# Antibody substitutions against a Paenibacillus HTH cro/C1-type domain-containing protein

The target was an HTH cro/C1-type domain-containing protein from Paenibacillus.

Target sequence: MTDREQVLLGKRIRDIRKARGYSQEHLAEISGFHYTYIGGLERAQKNVTLANLIKIASALEVGVYDLFEYTRISSTTDKKSSDIEKIMEVLIKLPTRDVKKIKDFVYNMFEDKI

Starting antibody Fv, numbered sequentially along each chain: VH: QVQLQQSDAELVKPGASVKISCKASGYLAIYFKSHWVKQKPEQGLEWIGYILIFNGYKKYNEKFKGKATLTADKSSSTAYMQLNSLTSEDSAVYFCKMGPVYYWGQGTTLTVSS VL: DIVMTQSQKFMSTSLGNRVSVTCKASQNIGKNLAWFQQKPGQSPKTLIYSATKRMSGVPDRFTGSGSGTDFTLTINNVQSEDLAEYFCQQYYGGTRTFGGGTKLEIK

This is the structural model for those sequences.
């Protein structure tokens, strides 16, 4: 994740948190982090794992893809971006077992490019 | 997708306690808020509270403090609600509701004989 | 507590019509509002979250609008399967309250 993407992610998290009426301390409490981690994330001073993004998105009552709305808006609305969003919508509806199968398939098919 | 399976309907005597379960399918379900909602026949919905399965954080509607106790078992991805000192006013359908995409369980009917 | 008011308890319409279900919050809740559909004997189904965002799989004829205190669920081209009770719910600040519901019927 680039520095620009970290900045946009941090701004998006801050904006959603404020919209929910949460302090950084309250969001940290709900999601199971120290409040300095939330502050650092909002100021783009922390890399974040997918697991930690899931905890934050759940605490904020949004999907993980909502945390990247500013990144999506700032990039062009090209065909690739649209297709990625469609794939994510399908994966969210699938059981974890099937999502794992898809992950394994994608890694096996494209391992020389990733 | 997350699927929620609630425990079977209960018929109980006044003064007893009951524990209703809500088992979530899907590996990531433990990160979602597990909400509990009460619905009496011909009446609206009342929010009881929520618990986060992965860290045990919980929040109650003040109206239900003392009546309801929320717990969770992380290893089985199960949220529980215990209702104490049951009266006929506790007869209702109880739903669990989980996740940022707001999946609902099938409901558990509680009947308290007067 | 944040009180959610649905002033219309019942609404009647004809197939193909447009209907609007309203919901008013007792204080500014921003866009922290969801809409649910419940058919008799069934669990509620989430239609709209964040006041305006459709859940995946919800037909485009359902639209949510509003922010702050006044919110509307609009159902365009009403179909027979849309006959249900509709509830709003606020989630500002981590608490939840529901509106009293609006039952949609066909004439």
């Amino acid at each position: 994740m680039t520095d620009r993407e970290q900045v946009l992610l941090g701004k998006r998290i801050r904006d959603i948190r404020k919209a929910r009426g949460y302090s950084q301390e309250h969001l940290a409490e709900i999601s199971g982090f120290h409040y300095t981690y939330i502050g650092g994330l909002e100021r783009a001073q922390k890399n974040v794992t997918l697991a930690n993004l899931i905890k934050i998105a759940s605490a904020l009552e949004v999907g993980v893809y909502d945390l990247f709305e500013y990144t999506r808006i700032s990039s062009t609305t090209d065909k690739k971006s649209s297709d990625i969003e469609k794939i994510m919508e399908v994966l969210i509806k699938l059981p974890t077992r099937d999502v794992k199968k898809i992950k394994d398939f994608v890694y096996n098919m494209f391992e020389d490019k990733i | 997708q997350v699927q929620l399976q609630q425990s079977d309907a209960e018929l109980v005597k006044p003064g007893a306690s009951v524990k209703i379960s809500c088992k979530a399918s899907g590996y990531l379900a433990i990160y979602f808020k597990s909400h509990w909602v009460k619905q009496k026949p011909e009446q609206g919905l009342e929010w009881i509270g929520y618990i986060l399965i992965f860290n045990g954080y919980k929040k109650y509607n003040e109206k239900f403090k003392g009546k309801a106790t929320l717990t969770a078992d992380k290893s089985s991805s199960t949220a529980y609600m215990q209702l104490n000192s049951l009266t006929s006013e506790d007869s209702a359908v109880y739903f669990c509701k989980m996740g940022p995409v707001y999946y609902w369980g099938q409901g558990t009917t509680l009947t308290v004989s007067s | 507590d944040i009180v959610m008011t649905q002033s219309q308890k019942f609404m009647s319409t004809s197939l193909g019509n447009r209907v609007s279900v309203t919901c008013k919050a007792s204080q500014n809740i921003g866009k922290n509002l969801a809409w649910f559909q419940q058919k008799p004997g069934q669990s509620p189904k989430t239609l709209i979250y964040s006041a305006t965002k459709r859940m995946s799989g919800v037909p485009d004829r359902f639209t949510g609008s509003g922010s702050g205190t006044d919110f509307t669920l609009t159902i365009n081209n009403v179909q027979s399967e849309d006959l249900a009770e509709y509830f709003c719910q606020q989630y500002y600040g981590g608490t939840r309250t529901f509106g009293g519901g609006t039952k949609l019927e066909i004439k």

All structures and binding changes described here were predicted computationally, and none was measured.

## Round 1: heavy-chain Leu28Met/Phe54Gln

Heavy-chain Leu28Met/Phe54Gln ranked lower than the starting design, which remained the incumbent. Leu28 had packed against target Ile54, and Phe54 against target Ser31 and Lys55. The variant could not be placed reliably. A more flexible chain at 28 or a polar amide at 54 may have loosened this nonpolar packing.

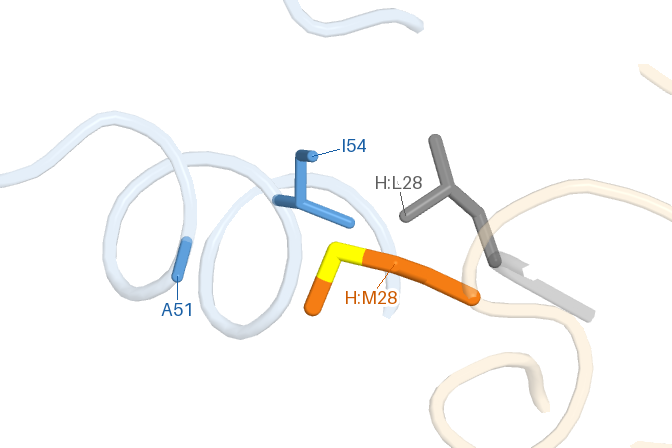
Heavy-chain Leu28Met near target Ala51 and Ile54, with the old side chain gray, the new one orange and target residues blue. Dashes in these pictures mark polar contacts in a single prediction; the description keeps to bonds found in a majority of the models.

## Round 2: light-chain Asn32Thr/Gly93Asn

Light-chain Asn32Thr/Gly93Asn was predicted to be harmless but no improvement, and was not kept. Asn32 had hydrogen-bonded to target Arg20 and the Ala19 backbone, while Gly93 shared a backbone hydrogen bond with Arg20. Thr32 only grazed Arg20, and Asn93 only grazed Arg20 and Tyr22. A new hydrogen bond from the light-chain Gly94 backbone to target Tyr22 may have offset the losses.

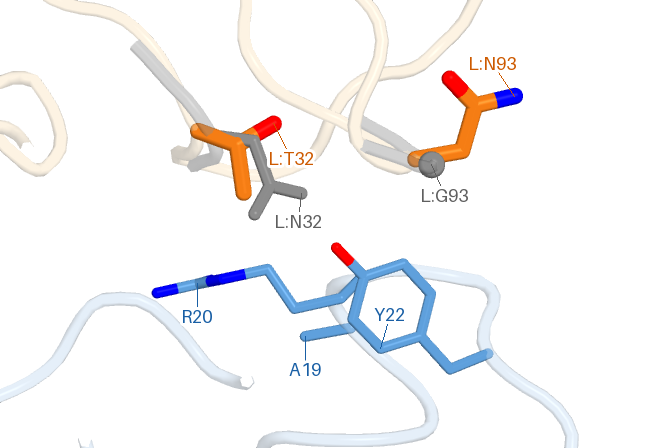
Light-chain Asn32Thr/Gly93Asn with target Ala19, Arg20 and Tyr22.

## Round 3: heavy-chain Gly99Glu and light-chain Gly30Asn

The modelled interaction grew stronger with heavy-chain Gly99Glu and light-chain Gly30Asn, and the pair entered the incumbent. Neither glycine had made steady contact. In a shifted pose, Asn30 hydrogen-bonded to the backbone of target Ala19, while Glu99 lay near target Glu61, normally an unfavorable meeting of like charges. The new bond was a plausible source of the gain, although neither substitution was tested alone.

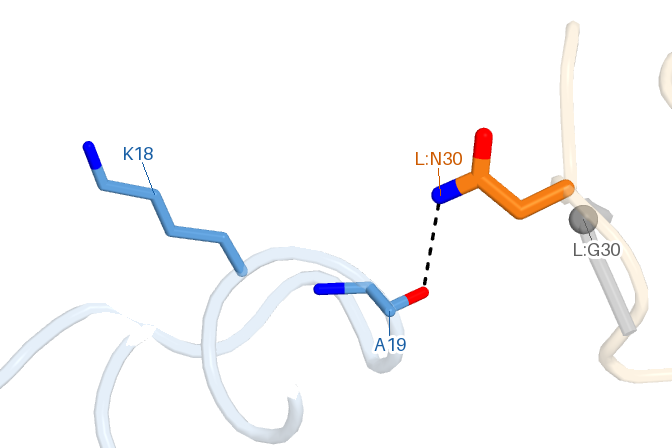
Light-chain Gly30Asn beside target Lys18 and Ala19.

## Round 4: light-chain Asn32Trp/Gly93Tyr

Predicted affinity fell with light-chain Asn32Trp/Gly93Tyr, and the pair was discarded. Asn32 had hydrogen-bonded to target Ala19 and Arg20, and the Gly93 backbone to target Arg20 and Tyr22. No dependable pose emerged. Since smaller replacements had been tolerated in round 2, one or both aromatic rings were probably too bulky here.

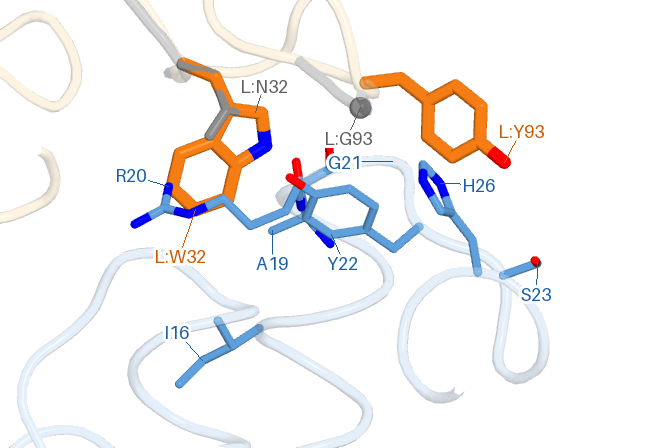
Light-chain Asn32Trp/Gly93Tyr laid onto the earlier pose, near target Ala19, Arg20, Gly21 and Tyr22.

## Round 5: heavy-chain Tyr57His and light-chain Tyr92Thr

Heavy-chain Tyr57His with light-chain Tyr92Thr ranked far lower and was rejected. Tyr57 had rested on target Glu29 and Ile30, and Tyr92 on target Arg20 and Gly21. The variant's placement was uncertain. Tyrosine offers a broad face to backbone and to the aliphatic parts of charged side chains, and the smaller replacements may have covered too little surface.

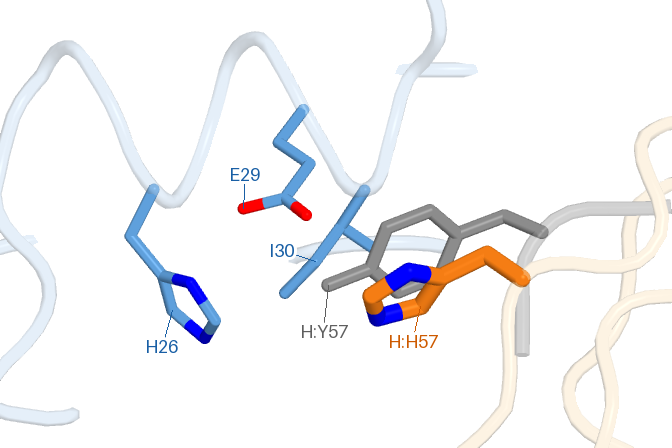
Heavy-chain Tyr57His with target His26, Glu29 and Ile30.

## Round 6: light-chain Arg96Tyr

Light-chain Arg96Tyr was predicted to be very harmful, so arginine stayed. Arg96 had formed a salt bridge with target Glu61, and without it the complex had no reliable pose. Tyrosine can donate a hydrogen bond but cannot balance a carboxylate's charge. This lone substitution suggested that the ion pair anchored the interface.

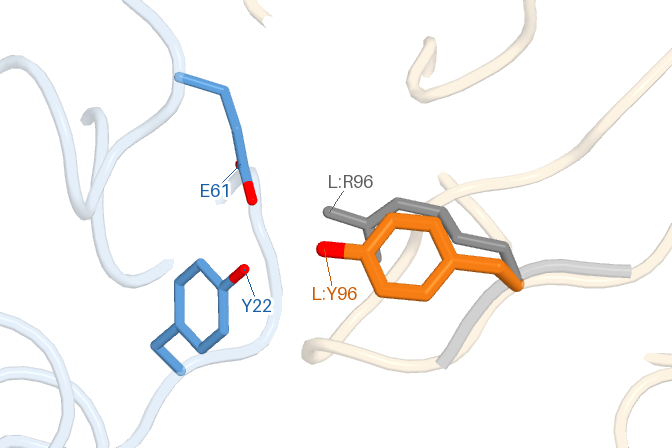
Light-chain Arg96Tyr laid onto the earlier pose, with target Tyr22 and Glu61.

## Round 7: light-chain Lys31Gly

Light-chain Lys31Gly raised predicted affinity and was carried forward. Neither residue touched the target steadily, so contacts did not explain the gain. Glycine may have eased the loop bearing light-chain Asn30 and Asn32, or removed a positive charge from the approach to target Lys18 and Arg20.

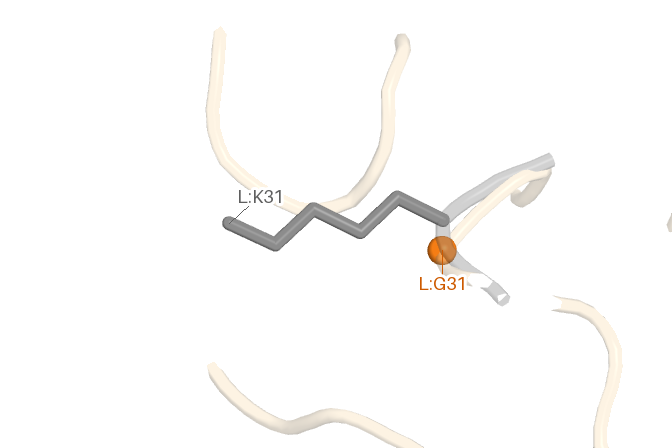
Light-chain Lys31Gly, with no target residue close enough to be drawn.

## Round 8: heavy-chain Lys33Val/Val101His

Heavy-chain Lys33Val/Val101His ranked higher and became the incumbent. Lys33 had formed a salt bridge with target Glu61 and hydrogen bonds to target Tyr22 and the Ala59 backbone. Val33 merely packed against Glu61, and position 101 made no steady contact before or after.

Elsewhere in the heavy chain, His35 gained a hydrogen bond to Glu61, Glu99 packed against the same residue, and Phe54 reached target Ser58. The shorter valine may have let its neighbors settle closer, though His101 could also have contributed.

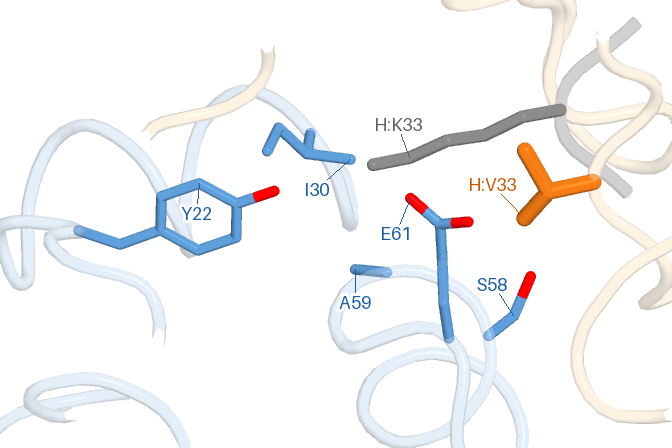
Heavy-chain Lys33Val among target Tyr22, Ile30, Ser58, Ala59 and Glu61.

## Round 9: light-chain Asn30Arg

With light-chain Asn30Arg the modelled interaction became much weaker, and asparagine was retained. Asn30 had hydrogen-bonded to the backbone of target Ala19, whereas the arginine variant could not be positioned with confidence. A long, positive side chain probably suited this spot poorly, given the flanking target Lys18 and Arg20.

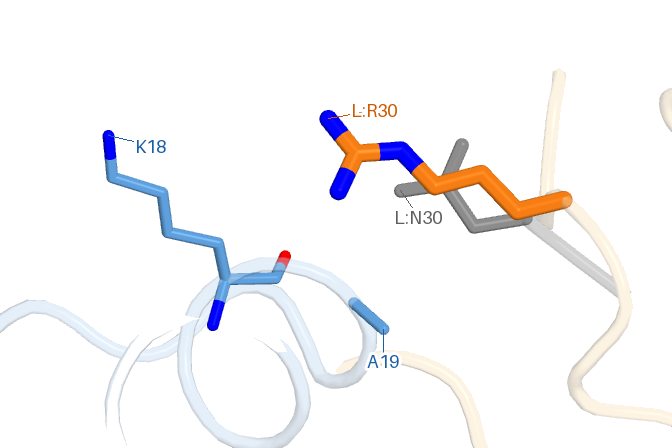
Light-chain Asn30Arg laid onto the earlier pose, beside target Lys18 and Ala19.

## Round 10: heavy-chain Ile30Glu and light-chain Met55His

Heavy-chain Ile30Glu with light-chain Met55His was predicted to be helpful, and both were adopted. Neither position contacted the target steadily in either form. Heavy-chain Leu28 regained its packing against target Ile54, perhaps through a small loop adjustment, but the contacts offered no direct explanation.

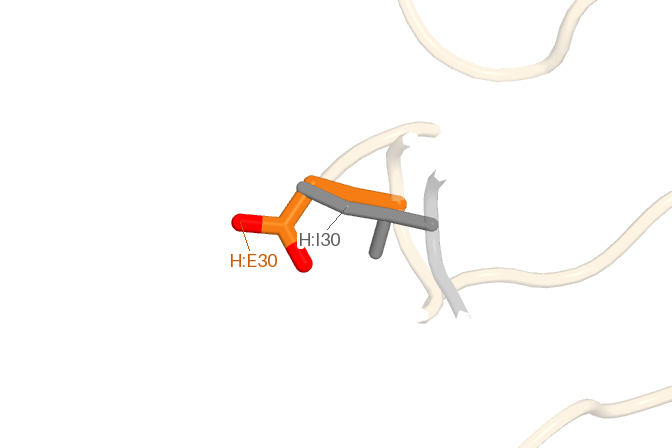
Heavy-chain Ile30Glu, with no target residue near enough to appear.

## Round 11: heavy-chain Asn55Phe and light-chain Tyr92Arg

Predicted affinity dropped sharply with heavy-chain Asn55Phe and light-chain Tyr92Arg, so the incumbent stood. Asn55 had hydrogen-bonded to the backbone of target Ile30. In a shifted pose, Phe55 instead packed against target Ser31 and Lys55, while heavy-chain Phe54 lost its hold on target Lys55 and Ser58.

Tyr92 had covered target Ala19, Arg20 and Gly21, but Arg92 touched only the like-charged Arg20. Displacement of Phe54 or the reduced light-chain coverage could each have accounted for the decline.

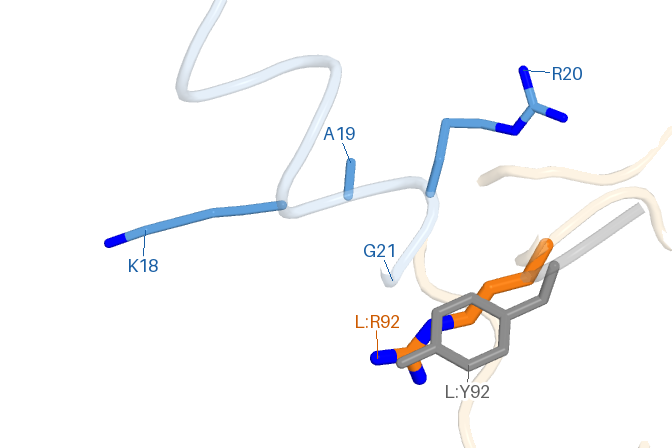
Light-chain Tyr92Arg with target Lys18, Ala19, Arg20 and Gly21.

## Round 12: heavy-chain Phe54Leu/Pro100Val

Heavy-chain Phe54Leu/Pro100Val ranked far below the incumbent and was dropped. Leu54 still packed against target Lys55 but no longer reached Ser58. Val100 kept proline's contacts with target Glu61 and Val62. Heavy-chain Leu28 also lost target Ile54, and heavy-chain Leu52 lost target Ala59. Preserving nonpolar character was not enough, possibly because the broad phenyl ring or the rigid proline had held the surrounding packing together.

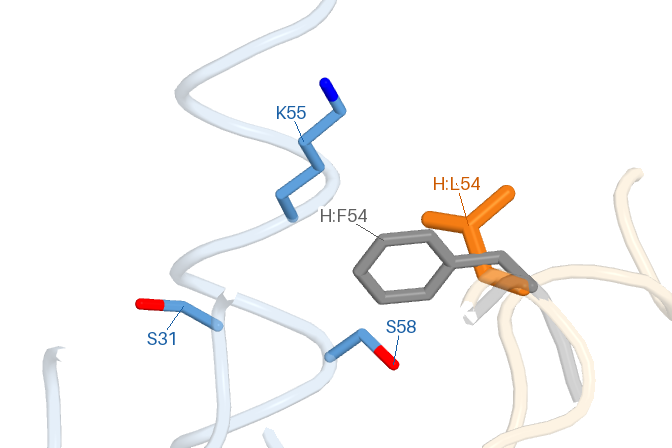
Heavy-chain Phe54Leu with target Ser31, Lys55 and Ser58.

## Round 13: heavy-chain Phe32Ser/Lys58Thr

Heavy-chain Phe32Ser/Lys58Thr left predicted affinity essentially unchanged and was not kept. Neither original residue had made steady contact. Ser32 just brushed target Ser58, Thr58 stayed clear, and light-chain Asn32 lost its hydrogen bond to target Arg20. Both substituted positions appeared peripheral to recognition.

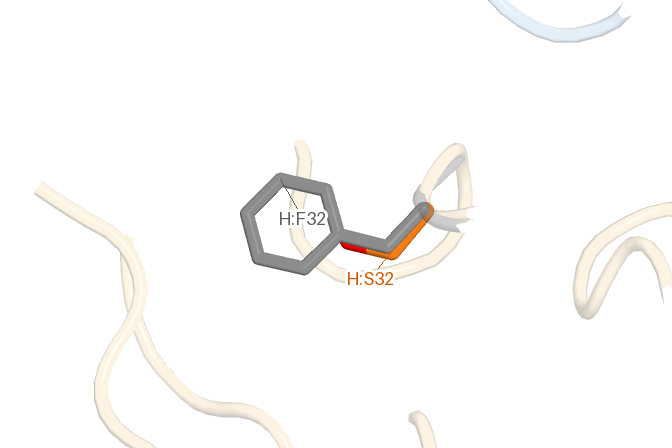
Heavy-chain Phe32Ser, with no target residue within drawing range.

## Round 14: heavy-chain Tyr31Arg/His35Thr

Heavy-chain Tyr31Arg/His35Thr greatly weakened the modelled interaction and was set aside. Tyr31 had packed against target Ile54 and hydrogen-bonded through its backbone to target Ser58, while His35 had hydrogen-bonded to target Glu61. No trustworthy pose was found. Arginine may have been unwelcome near target Ile54 and Lys55, and threonine was probably too short to reach Glu61.

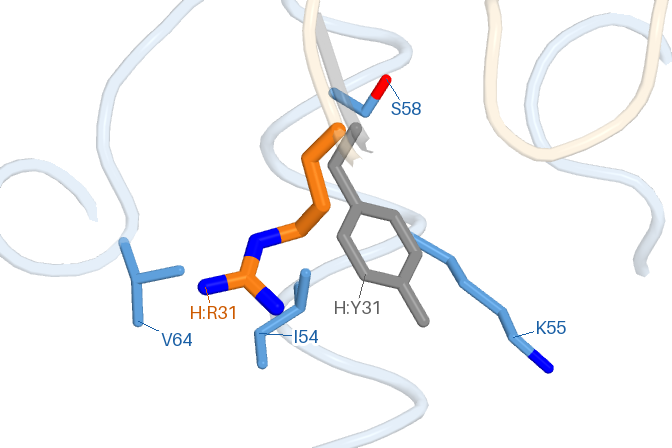
Heavy-chain Tyr31Arg laid onto the earlier pose, with target Ile54, Lys55, Ser58 and Val64.

## Round 15: heavy-chain Leu52Ser/Phe54Tyr

Heavy-chain Leu52Ser/Phe54Tyr was predicted to be strongly harmful, leaving the incumbent in place. Leu52 had packed against target Ile30 and Ala59, and Phe54 against target Lys55 and Ser58. The variant's binding geometry remained unresolved. Serine would leave the nonpolar patch poorly covered, and tyrosine's hydroxyl may have lacked room or a partner.

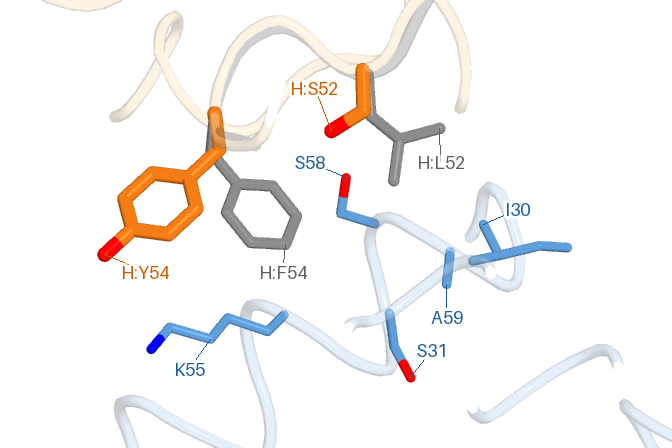
Heavy-chain Leu52Ser/Phe54Tyr laid onto the earlier pose, with target Ile30, Ser31, Lys55, Ser58 and Ala59.

## The final design

The best design was the incumbent from round 10, which ranked far higher than the start and had a confidently predicted interface. It carried heavy-chain Ile30Glu/Lys33Val/Gly99Glu/Val101His and light-chain Gly30Asn/Lys31Gly/Met55His.

Final sequence: VH: QVQLQQSDAELVKPGASVKISCKASGYLAEYFVSHWVKQKPEQGLEWIGYILIFNGYKKYNEKFKGKATLTADKSSSTAYMQLNSLTSEDSAVYFCKMEPHYYWGQGTTLTVSS VL: DIVMTQSQKFMSTSLGNRVSVTCKASQNINGNLAWFQQKPGQSPKTLIYSATKRHSGVPDRFTGSGSGTDFTLTINNVQSEDLAEYFCQQYYGGTRTFGGGTKLEIK

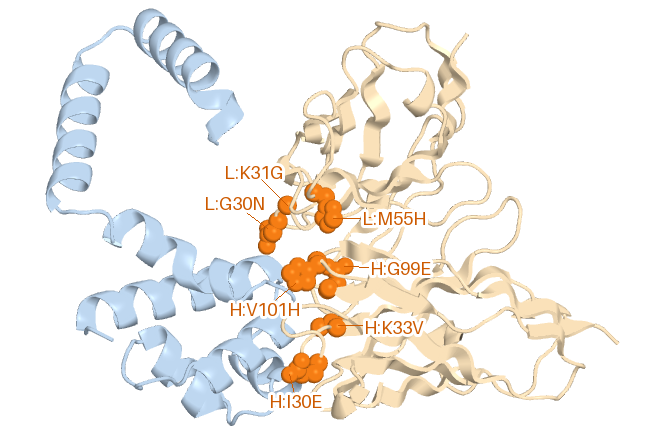
The final complex, with the target pale blue, the binder pale orange and side chains that differ from the start as orange spheres.

## What the target wants from a binder

At target Glu61, the predictions favored a positive partner at light-chain Arg96, supported by a hydrogen bond from heavy-chain His35 and packing from heavy-chain Val33 and Pro100. The salt bridge from heavy-chain Lys33 was dispensable, and nearby heavy-chain Glu99 was accommodated despite its charge.

Across target Ile30, Ile54, Lys55, Ser58 and Ala59, they favored nonpolar and aromatic side chains at heavy-chain Leu28, Tyr31, Leu52, Phe54 and Tyr57, with Asn55 bonding to the target backbone. Every variant that replaced one of these ranked lower, although always with a second substitution that could share the blame.

Around target Ala19, Arg20 and Gly21, they favored compact, neutral residues at light-chain 30, 32 and 93, an aromatic face at Tyr92, and glycine over lysine at 31. The changes they most clearly warned against were added positive charge or bulk beside this stretch, and loss of the light-chain arginine that paired with target Glu61.